Scientist: The target is a transcriptional repressor from Eubacteriales: MRHSQQRDAILRVLRASRAHPTAEHIYAEVRKVLPNVSLGTVYRNIRQLSESGELITLETEDKSVHYDGNTAPHRHFVCNRCHRILDLFFDVPLPPELVALGFAVESEKCIYYGLCSDCAQNHPPAVSQIATQSNE

The starting design is a 66-residue minibinder: QFYFNSFERFRAMAKEIIRHMPEKGSPEQQAEFLRRFEEIERRNREGRLSPSEFFEFFDELLDVMD

Modelled complex:
């Protein structure tokens, strides 16, 4: 039996919004089109897509597993307040020290954690700035 | 090796499948798979895990979720 309909449905979810969905999110969306799909079938297809290089697995610090259909090299930012996972497409060069040491870098994986711009804008005035004025 | 690279890509996925296991199996089955997964992780750190052992385990996980 062919499974290309299941694979295509999963890829559509991965590519639809750059949302970095979990397997449960993928399962819920795929069931809208293929009501009889099982969670095991969803994981089997995710495994096959990972083996073929058509998705990336992203494990965040809280051990949640997210899937990214964008396989071009890029970085991620995780907001500790709103929990959004954001793609970062700007180019960050390798430190010259790695090249000077004679290392040949073949890959990297990078996730930044912090506050996204929306969450960071709502911070009160910096406490260190107030404390510095008090102690001087 | 390609197979060892595949293990790293699938480690987190396998752990997540085990967490979902009570929905399709039993708590006893989940506990057994968790113990086996911890042994597989230990054997991988010690360099004693074959790729076929890992993928056989992974196929068993997927069969439970069907």
């Amino acid at each position: 039996m062919r499974h290309s309909q299941q694979r295509d449905a999963i890829l559509r979810v991965l590519r639809a919004s750059r949302a970095h969905p979990t397997a449960e999110h993928i399962y819920a969306e795929v069931r809208k089109v293929l009501p009889n799909v099982s969670l095991g079938t969803v994981y089997r297809n995710i495994r096959q897509l990972s083996e073929s290089g058509e998705l990336i697995t992203l494990e965040t610090e809280d051990k949640s597993v997210h899937y990214d259909g964008n396989t071009a090299p890029h970085r991620h930012f995780v907001c500790n307040r709103c929990h959004r996972i954001l793609d970062l497409f700007f180019d960050v060069p390798l430190p010259p020290e790695l090249v000077a040491l004679g290392f040949a870098v073949e890959s990297e994986k990078c996730i930044y954690y912090g506050l996204c711009s929306d969450c960071a804008q709502n911070h009160p005035p910096a406490v260190s700035q107030i404390a510095t004025q008090s102690n001087e | 090796q390609f197979y060892f690279n595949s293990f790293e890509r699938f480690r987190a996925m396998a752990k997540e499948i085990i967490r979902h296991m009570p929905e399709k199996g039993s708590p006893e089955q989940q506990a057994e798979f968790l113990r086996r997964f911890e042994e597989i992780e230990r054997r991988n750190r010690e360099g004693r895990l074959s790729p076929s052992e890992f993928f056989e385990f992974f196929d068993e996980l997927l069969d439970v979720m069907d």

Where do they meet?

Colleague: Binder helices 1 and 3 lie against a target helix carrying Leu39, Tyr43, Arg44 and Arg47, with the target's Glu24 and Glu59 nearby. All structures and binding effects here come from computation rather than measurement. Replacements are always in the binder, and the residues they touch are the target's. Each round is compared with the template, the best design so far.

Scientist: The first round combines Arg19Asn and Phe58Tyr. Arg19 grazes Lys63, and Phe58 rests against Arg47. What happens?

Colleague: Predicted affinity decreases. Tyr58 still meets Arg47, but Asn19 has no lasting partner. The binder's Met13 also loses Arg47, and its Glu16 stops packing against Tyr43, suggesting a looser helix 1.

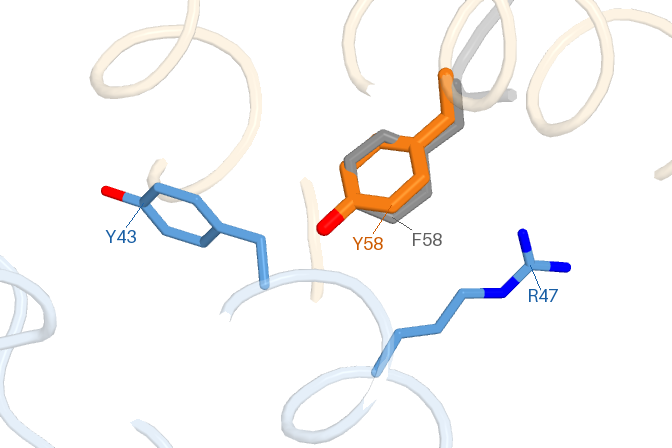
Phe58Tyr near the target's Tyr43 and Arg47, with the old side chain gray, the new one orange and target residues blue. The close-ups each come from a single predicted structure, whose polar contacts are dashed; the description keeps to bonds found in a majority of the models.

Scientist: What about His20Glu with Asp66Ser? His20 hydrogen-bonds to Glu24 and touches Leu39. Asp66 hydrogen-bonds to Ser38 and forms a salt bridge with Arg44.

Colleague: They are expected to reduce affinity sharply, and no reliable binding arrangement emerges. Glu20 may repel the target's Glu24, while serine cannot supply the charge for a salt bridge.

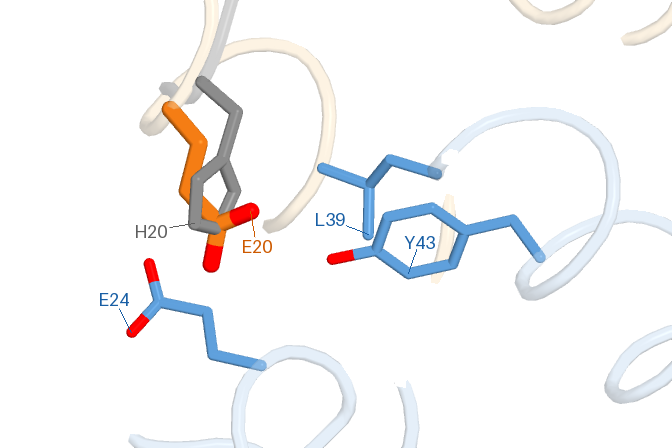
His20Glu, overlaid on the earlier pose, near the target's Glu24, Leu39 and Tyr43.

Scientist: And Ala12Tyr with Arg19Phe? Ala12 sits against Glu59, while Arg19 skims Lys63.

Colleague: The pair is predicted to be damaging, and the binder's placement is uncertain. Two large rings may suit this charged edge poorly, but no dependable contacts explain the loss.

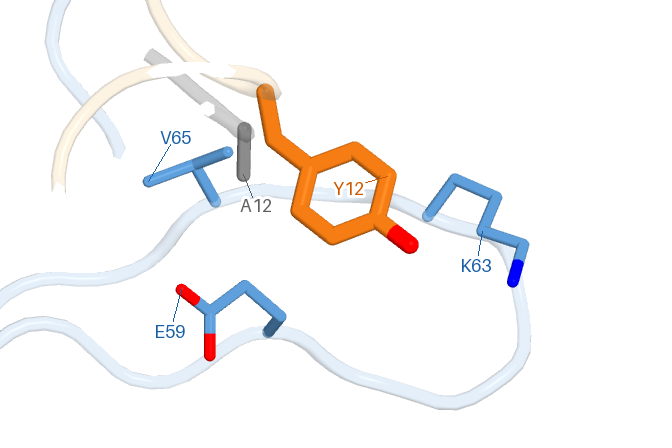
Ala12Tyr near the target's Glu59, Lys63 and Val65.

Scientist: Next come Ile17Met, Lys24Phe, Leu62Ile and Met65Phe. Ile17 touches Tyr43, Lys24 has no stable partner, and Leu62 meets Tyr43 and Arg44. Met65 touches Leu39 and makes a backbone hydrogen bond with Gly40.

Colleague: Predicted affinity increases greatly, and all four enter the template. Met17 keeps Tyr43, Phe24 reaches Leu39, Ile62 adds Gly40, and Phe65 adds Tyr43 while preserving the backbone bond. Fuller hydrophobic coverage of Leu39 and Tyr43 probably outweighs some lost packing by the binder's Met13, Glu16 and His20, though no single replacement can take the credit.

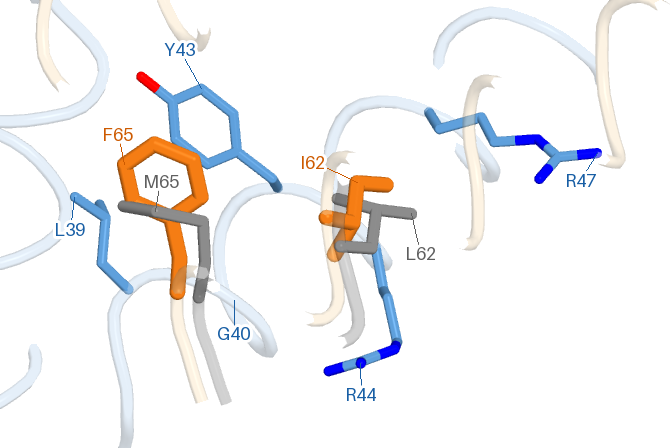
Leu62Ile and Met65Phe beside the target's Leu39, Gly40, Tyr43, Arg44 and Arg47.

Scientist: How about Met17Phe, Phe55Glu, Phe58Gln and Ile62Lys? Met17 contacts Tyr43, both phenylalanines lean on Arg47, and Ile62 covers Gly40, Tyr43 and Arg44.

Colleague: Predicted affinity decreases steeply, and the binder docks differently. Glu55 forms a salt bridge with Arg47, but Gln58 only brushes Gly40, and Phe17 and Lys62 find no stable contact. One ion pair apparently cannot make up for so much nonpolar packing.

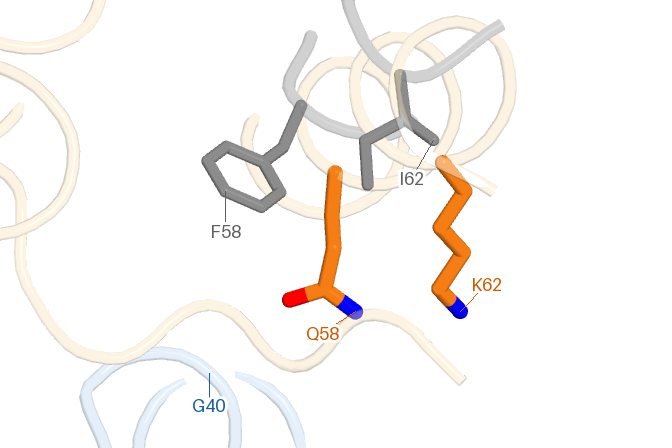
Ile62Lys and Phe58Gln near the target's Gly40, with the old binder overlaid on the new pose.

Scientist: Consider Phe10Glu and Asp63Ser. Phe10 lies across Arg47, Ser50 and Glu51, and Asp63 forms a salt bridge with Arg44.

Colleague: These are predicted to be severely damaging, with no trustworthy pose. Losing the ring, putting an acid near Glu51 or removing the salt bridge could each contribute.

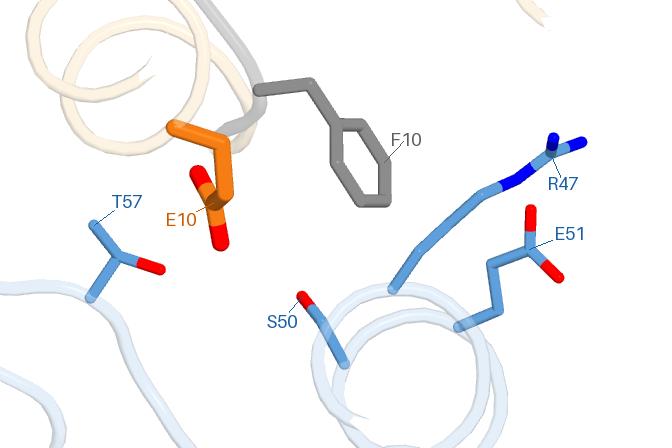
Phe10Glu, overlaid on the earlier pose, near the target's Arg47, Ser50, Glu51 and Thr57.

Scientist: What does Phe58Met do alone, given that Phe58 rests on Arg47?

Colleague: It is expected to reduce affinity greatly, and the docking becomes uncertain. In this template, a flat ring may support the arginine better than a flexible chain does.

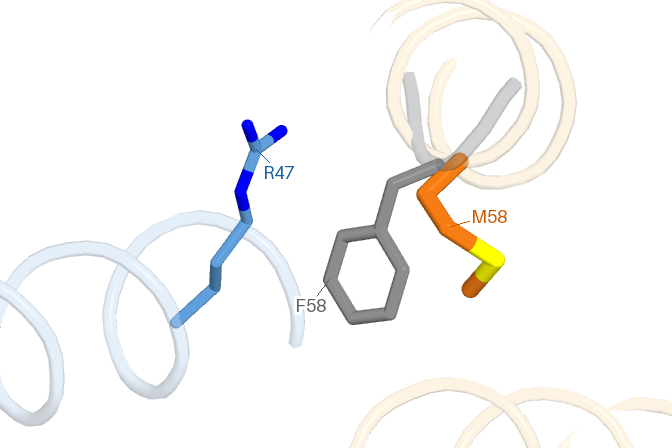
Phe58Met beside the target's Arg47.

Scientist: And His20Leu, where the histidine hydrogen-bonds to Glu24?

Colleague: That is predicted to be advantageous, so it joins the template. Leu20 trades the hydrogen bond for packing against Glu24. An exposed hydrogen bond competes with water and may be worth little, while leucine also favors a helix.

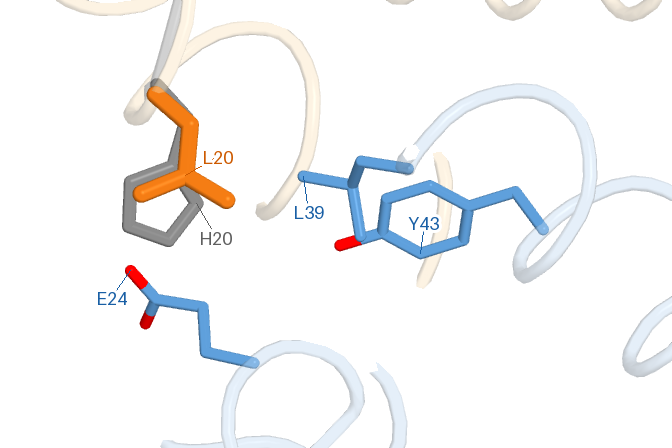
His20Leu near the target's Glu24, Leu39 and Tyr43.

Scientist: Now take Glu16Leu with Asp66Ser. Glu16 hydrogen-bonds to Tyr43 and touches Val65, while Asp66 holds Ser38 and Arg44.

Colleague: Predicted affinity decreases heavily, with no credible placement for the binder. Leucine cannot accept the tyrosine's hydrogen bond, but the loss of Asp66 could equally be responsible.

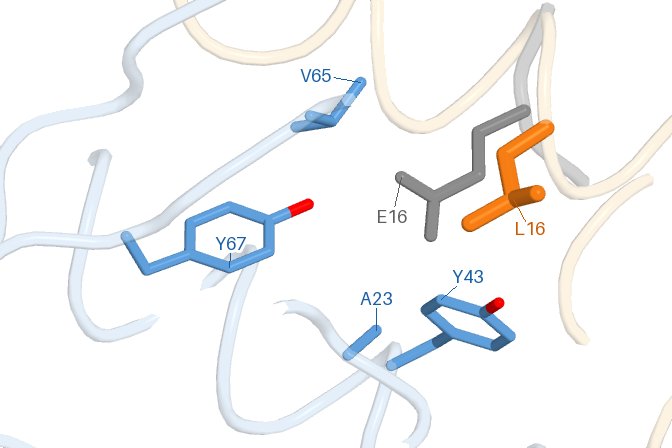
Glu16Leu near the target's Ala23, Tyr43, Val65 and Tyr67.

Scientist: What of Ala12Tyr, Arg19Tyr, Phe55Tyr and Asp66Gln? The old residues meet Glu59, Lys63 (lightly), Arg47, and Ser38 with Arg44, respectively.

Colleague: The set is predicted to be very damaging. Tyr12 keeps Glu59, Tyr55 adds a hydrogen bond to Glu51, and the binder's Arg9 gains Ser50. However, Tyr19 has no lasting partner, and Gln66 scarcely reaches Ser38 or Arg44. The missing salt bridge may outweigh the gains.

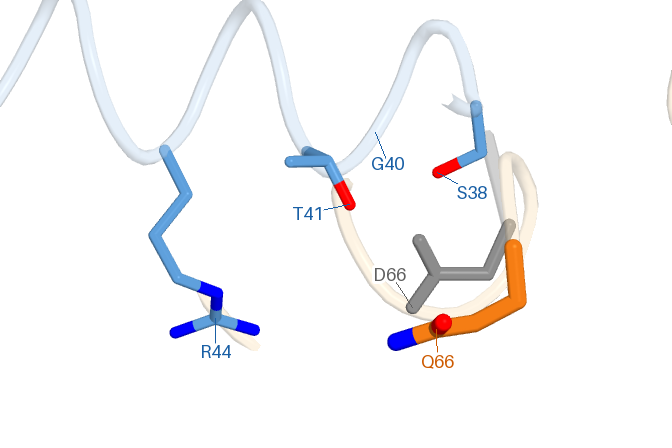
Asp66Gln near the target's Ser38, Gly40, Thr41 and Arg44.

Scientist: Then there are Leu20Asn and Ile62Met. Leu20 leans on Glu24, and Ile62 on Gly40, Tyr43 and Arg44.

Colleague: They are expected to reduce affinity considerably, leaving the pose unresolved. Asparagine is a poor helix former, and methionine may fit less snugly than a branched side chain.

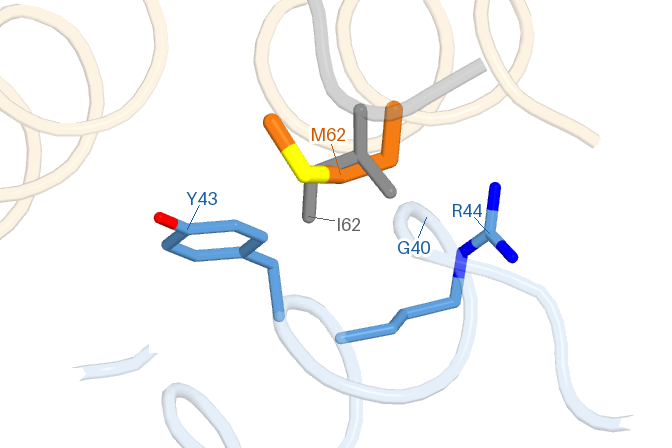
Ile62Met beside the target's Gly40, Tyr43 and Arg44.

Scientist: How do Phe24Ser, Asp59Thr, Ile62Glu and Asp66Ser fare? Phe24 covers Leu39, Asp59 pairs with Arg47, Ile62 spans Gly40, Tyr43 and Arg44, and Asp66 engages Ser38 and Arg44.

Colleague: Predicted affinity decreases sharply. Glu62 forms salt bridges with both arginines but gives up Gly40 and Tyr43. Ser24 loses Leu39, and Thr59 and Ser66 only graze the target. The new ion pairs seem a poor exchange for the old ones plus the hydrophobic cover.

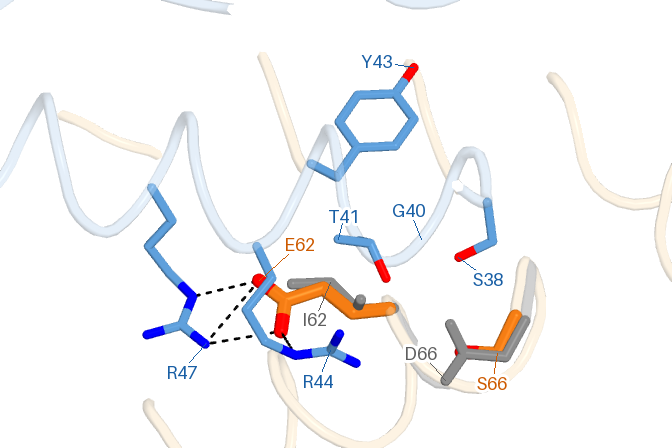
Ile62Glu and Asp66Ser near the target's Ser38, Gly40, Thr41, Tyr43, Arg44 and Arg47.

Scientist: What about Ala12Pro and Ile62Leu? Ala12 touches Glu59, and Ile62 still spans Gly40, Tyr43 and Arg44.

Colleague: They are predicted to be tolerated, with no clear gain, so the template stays. Pro12 adds Val65, and Leu62 keeps Tyr43 and Arg44 but loses Gly40. Either branched hydrophobic residue appears workable at 62.

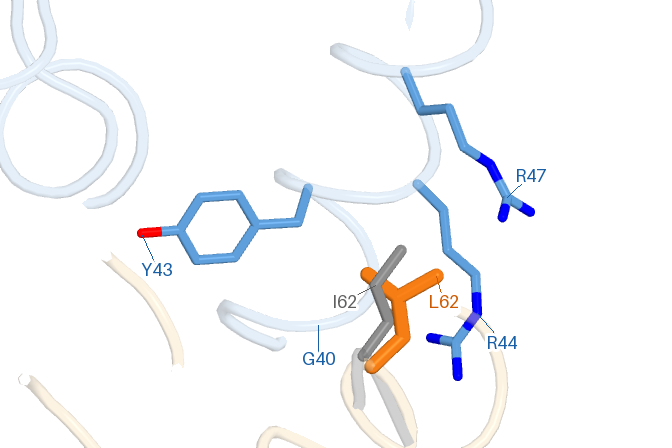
Ile62Leu beside the target's Gly40, Tyr43, Arg44 and Arg47.

Scientist: Another round has Arg9Gly, Glu23Arg, Phe24Gln and Ile62Arg. Arg9 brushes Ser50 and Thr57, Glu23 is near the like-charged Glu24, Phe24 touches Leu39, and Ile62 meets Gly40, Tyr43 and Arg44.

Colleague: The combination is predicted to be highly damaging, and no dependable pose results. Any charge relief at 23 is probably swamped by lost packing, a helix-loosening glycine and an arginine facing the target's Arg44.

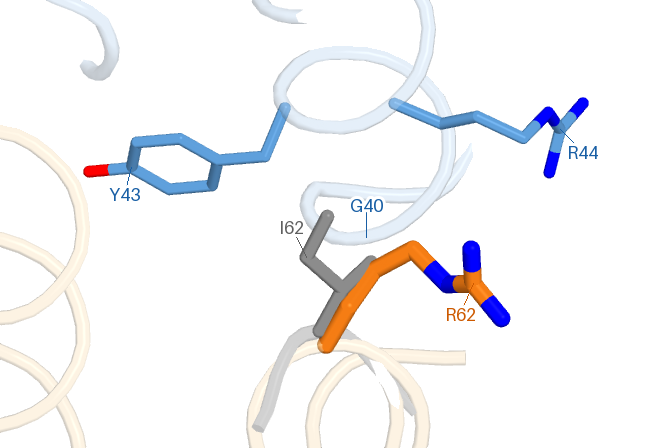
Ile62Arg near the target's Gly40, Tyr43 and Arg44.

Scientist: And Ile40Leu with Phe55Gln? Ile40, in helix 2, has no regular target contact, while Phe55 lies against Arg47.

Colleague: They are expected to enhance affinity, and both enter the template. Leu40 stays off the interface, and Gln55 hardly reaches Arg47. Elsewhere, the binder's Arg9 gains Ser50, and its Arg19 hydrogen-bonds to the backbone of Lys63. The benefit may be indirect, since the replaced residues' own contacts don't explain it.

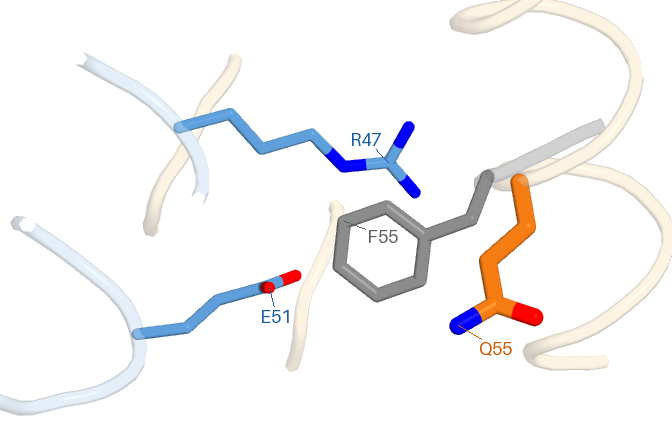
Phe55Gln near the target's Arg47 and Glu51.

Scientist: Next are Gln1Ser, Ala12Pro, Phe24Tyr and Phe58Met. The originals touch Lys109, Glu59, Leu39 and Arg47, respectively.

Colleague: Predicted affinity is essentially unchanged, and the template stands. Pro12 adds Val65, and Tyr24 keeps Leu39 while hydrogen-bonding to Glu24. Ser1 loses its contact, Met58 just skims Arg47, and the binder's Glu16 loses its bond to Tyr43. Gains may offset losses, and the cost of Phe58Met evidently depends on the surrounding sequence.

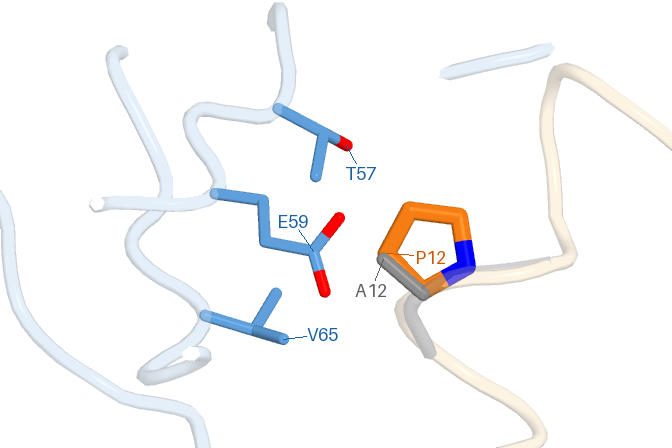
Ala12Pro near the target's Thr57, Glu59 and Val65.

Scientist: What about Glu23Gln and Phe58Trp? Glu23 is close to the target's Glu24, and Phe58 rests on Arg47.

Colleague: These are predicted to be tolerated, but bring no advantage and aren't kept. Gln23 removes the like-charge pairing, and Trp58 still meets Arg47. That arginine gains a hydrogen bond from the binder's Gln55 but loses its salt bridge with Asp59, perhaps an even trade.

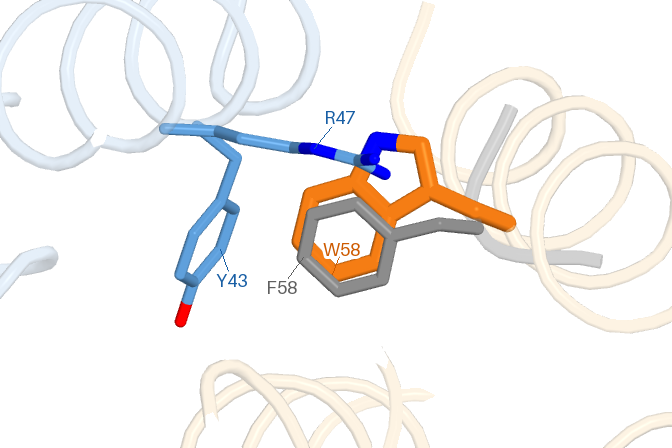
Phe58Trp beside the target's Tyr43 and Arg47.

Scientist: Take Phe2Tyr, Arg9Glu, Arg19Val and Phe58Tyr. Phe2 touches Ser107, Arg9 hydrogen-bonds to Ser50 and packs against Glu51, Arg19 bonds to the Lys63 backbone, and Phe58 meets Arg47.

Colleague: Predicted affinity decreases greatly, and the binder shifts. Tyr58 keeps Arg47, but Tyr2 and Val19 lose their partners. Glu9 still bonds to Ser50 but leaves Glu51 for Thr57, and the binder's Phe10 loses all its packing. Repulsion between Glu9 and the target's Glu51 may displace this end of helix 1.

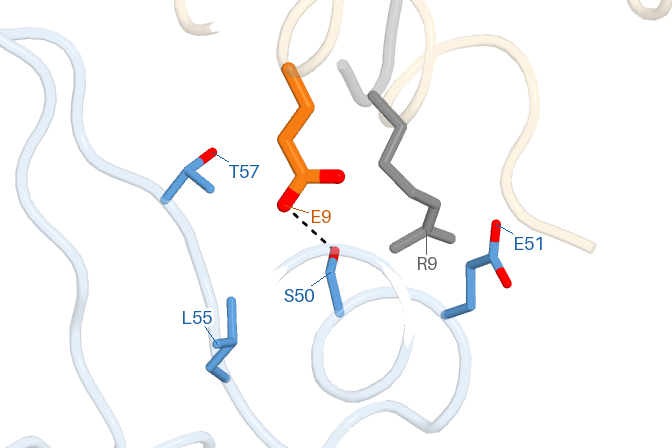
Arg9Glu near the target's Ser50, Glu51, Leu55 and Thr57.

Scientist: And Gln1Trp, Phe2Arg, Met13Lys and Lys15Arg? Gln1 touches Lys109, Phe2 touches Ser107, Met13 nestles among Tyr43, Ile46 and Tyr67, and Lys15 pairs with Glu59.

Colleague: They are expected to reduce affinity drastically, with no convincing pose. Burying a lysine in that hydrophobic pocket is a plausible cause, though it isn't isolated.

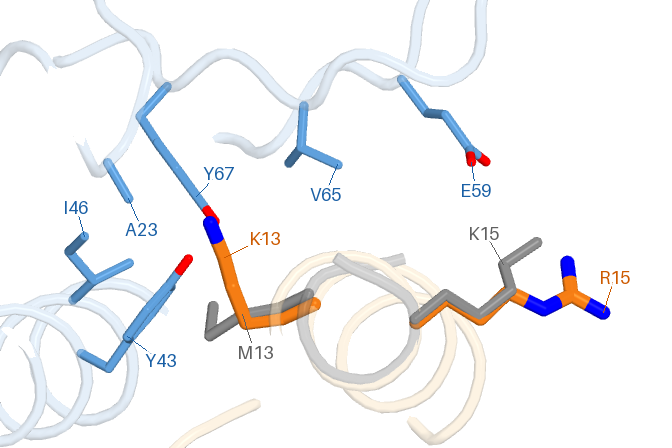
Met13Lys and Lys15Arg, overlaid on the earlier pose, near the target's Ala23, Tyr43, Ile46, Glu59, Val65 and Tyr67.

Scientist: Which design comes out best?

Colleague: The template carrying Ile17Met, His20Leu, Lys24Phe, Ile40Leu, Phe55Gln, Leu62Ile and Met65Phe. Its interface is modelled with confidence, and its predicted affinity is far above the starting design's. Its sequence is: QFYFNSFERFRAMAKEMIRLMPEFGSPEQQAEFLRRFEELERRNREGRLSPSEFQEFFDELIDVFD

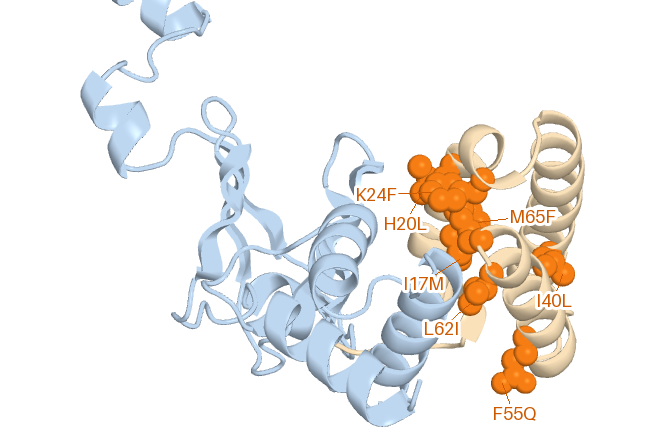
The final complex, with the target pale blue, the binder pale orange and side chains that differ from the start as orange spheres.

Scientist: So what does this target want from a binder?

Colleague: The predictions favor hydrophobic coverage of the target's Leu39 and Tyr43, supplied by binder Met13, Met17, an aromatic ring at 24, isoleucine or leucine at 62, and Phe65, with Leu20 alongside. Binder Phe10 and Phe58 pack against the target's Arg47, although 58 can vary in some backgrounds and 55 needs no ring.

Around that core, they favor binder Asp59, Asp63 and Asp66 facing the target's Arg47 and Arg44, Glu16 bonding to its Tyr43, and arginines at binder positions 9 and 19. They disfavor charges at binder positions 13 and 62, acids at 9, 10 and 20 near the target's glutamates, and giving up Asp66. Most of these preferences come from combined replacements, so each is an inference.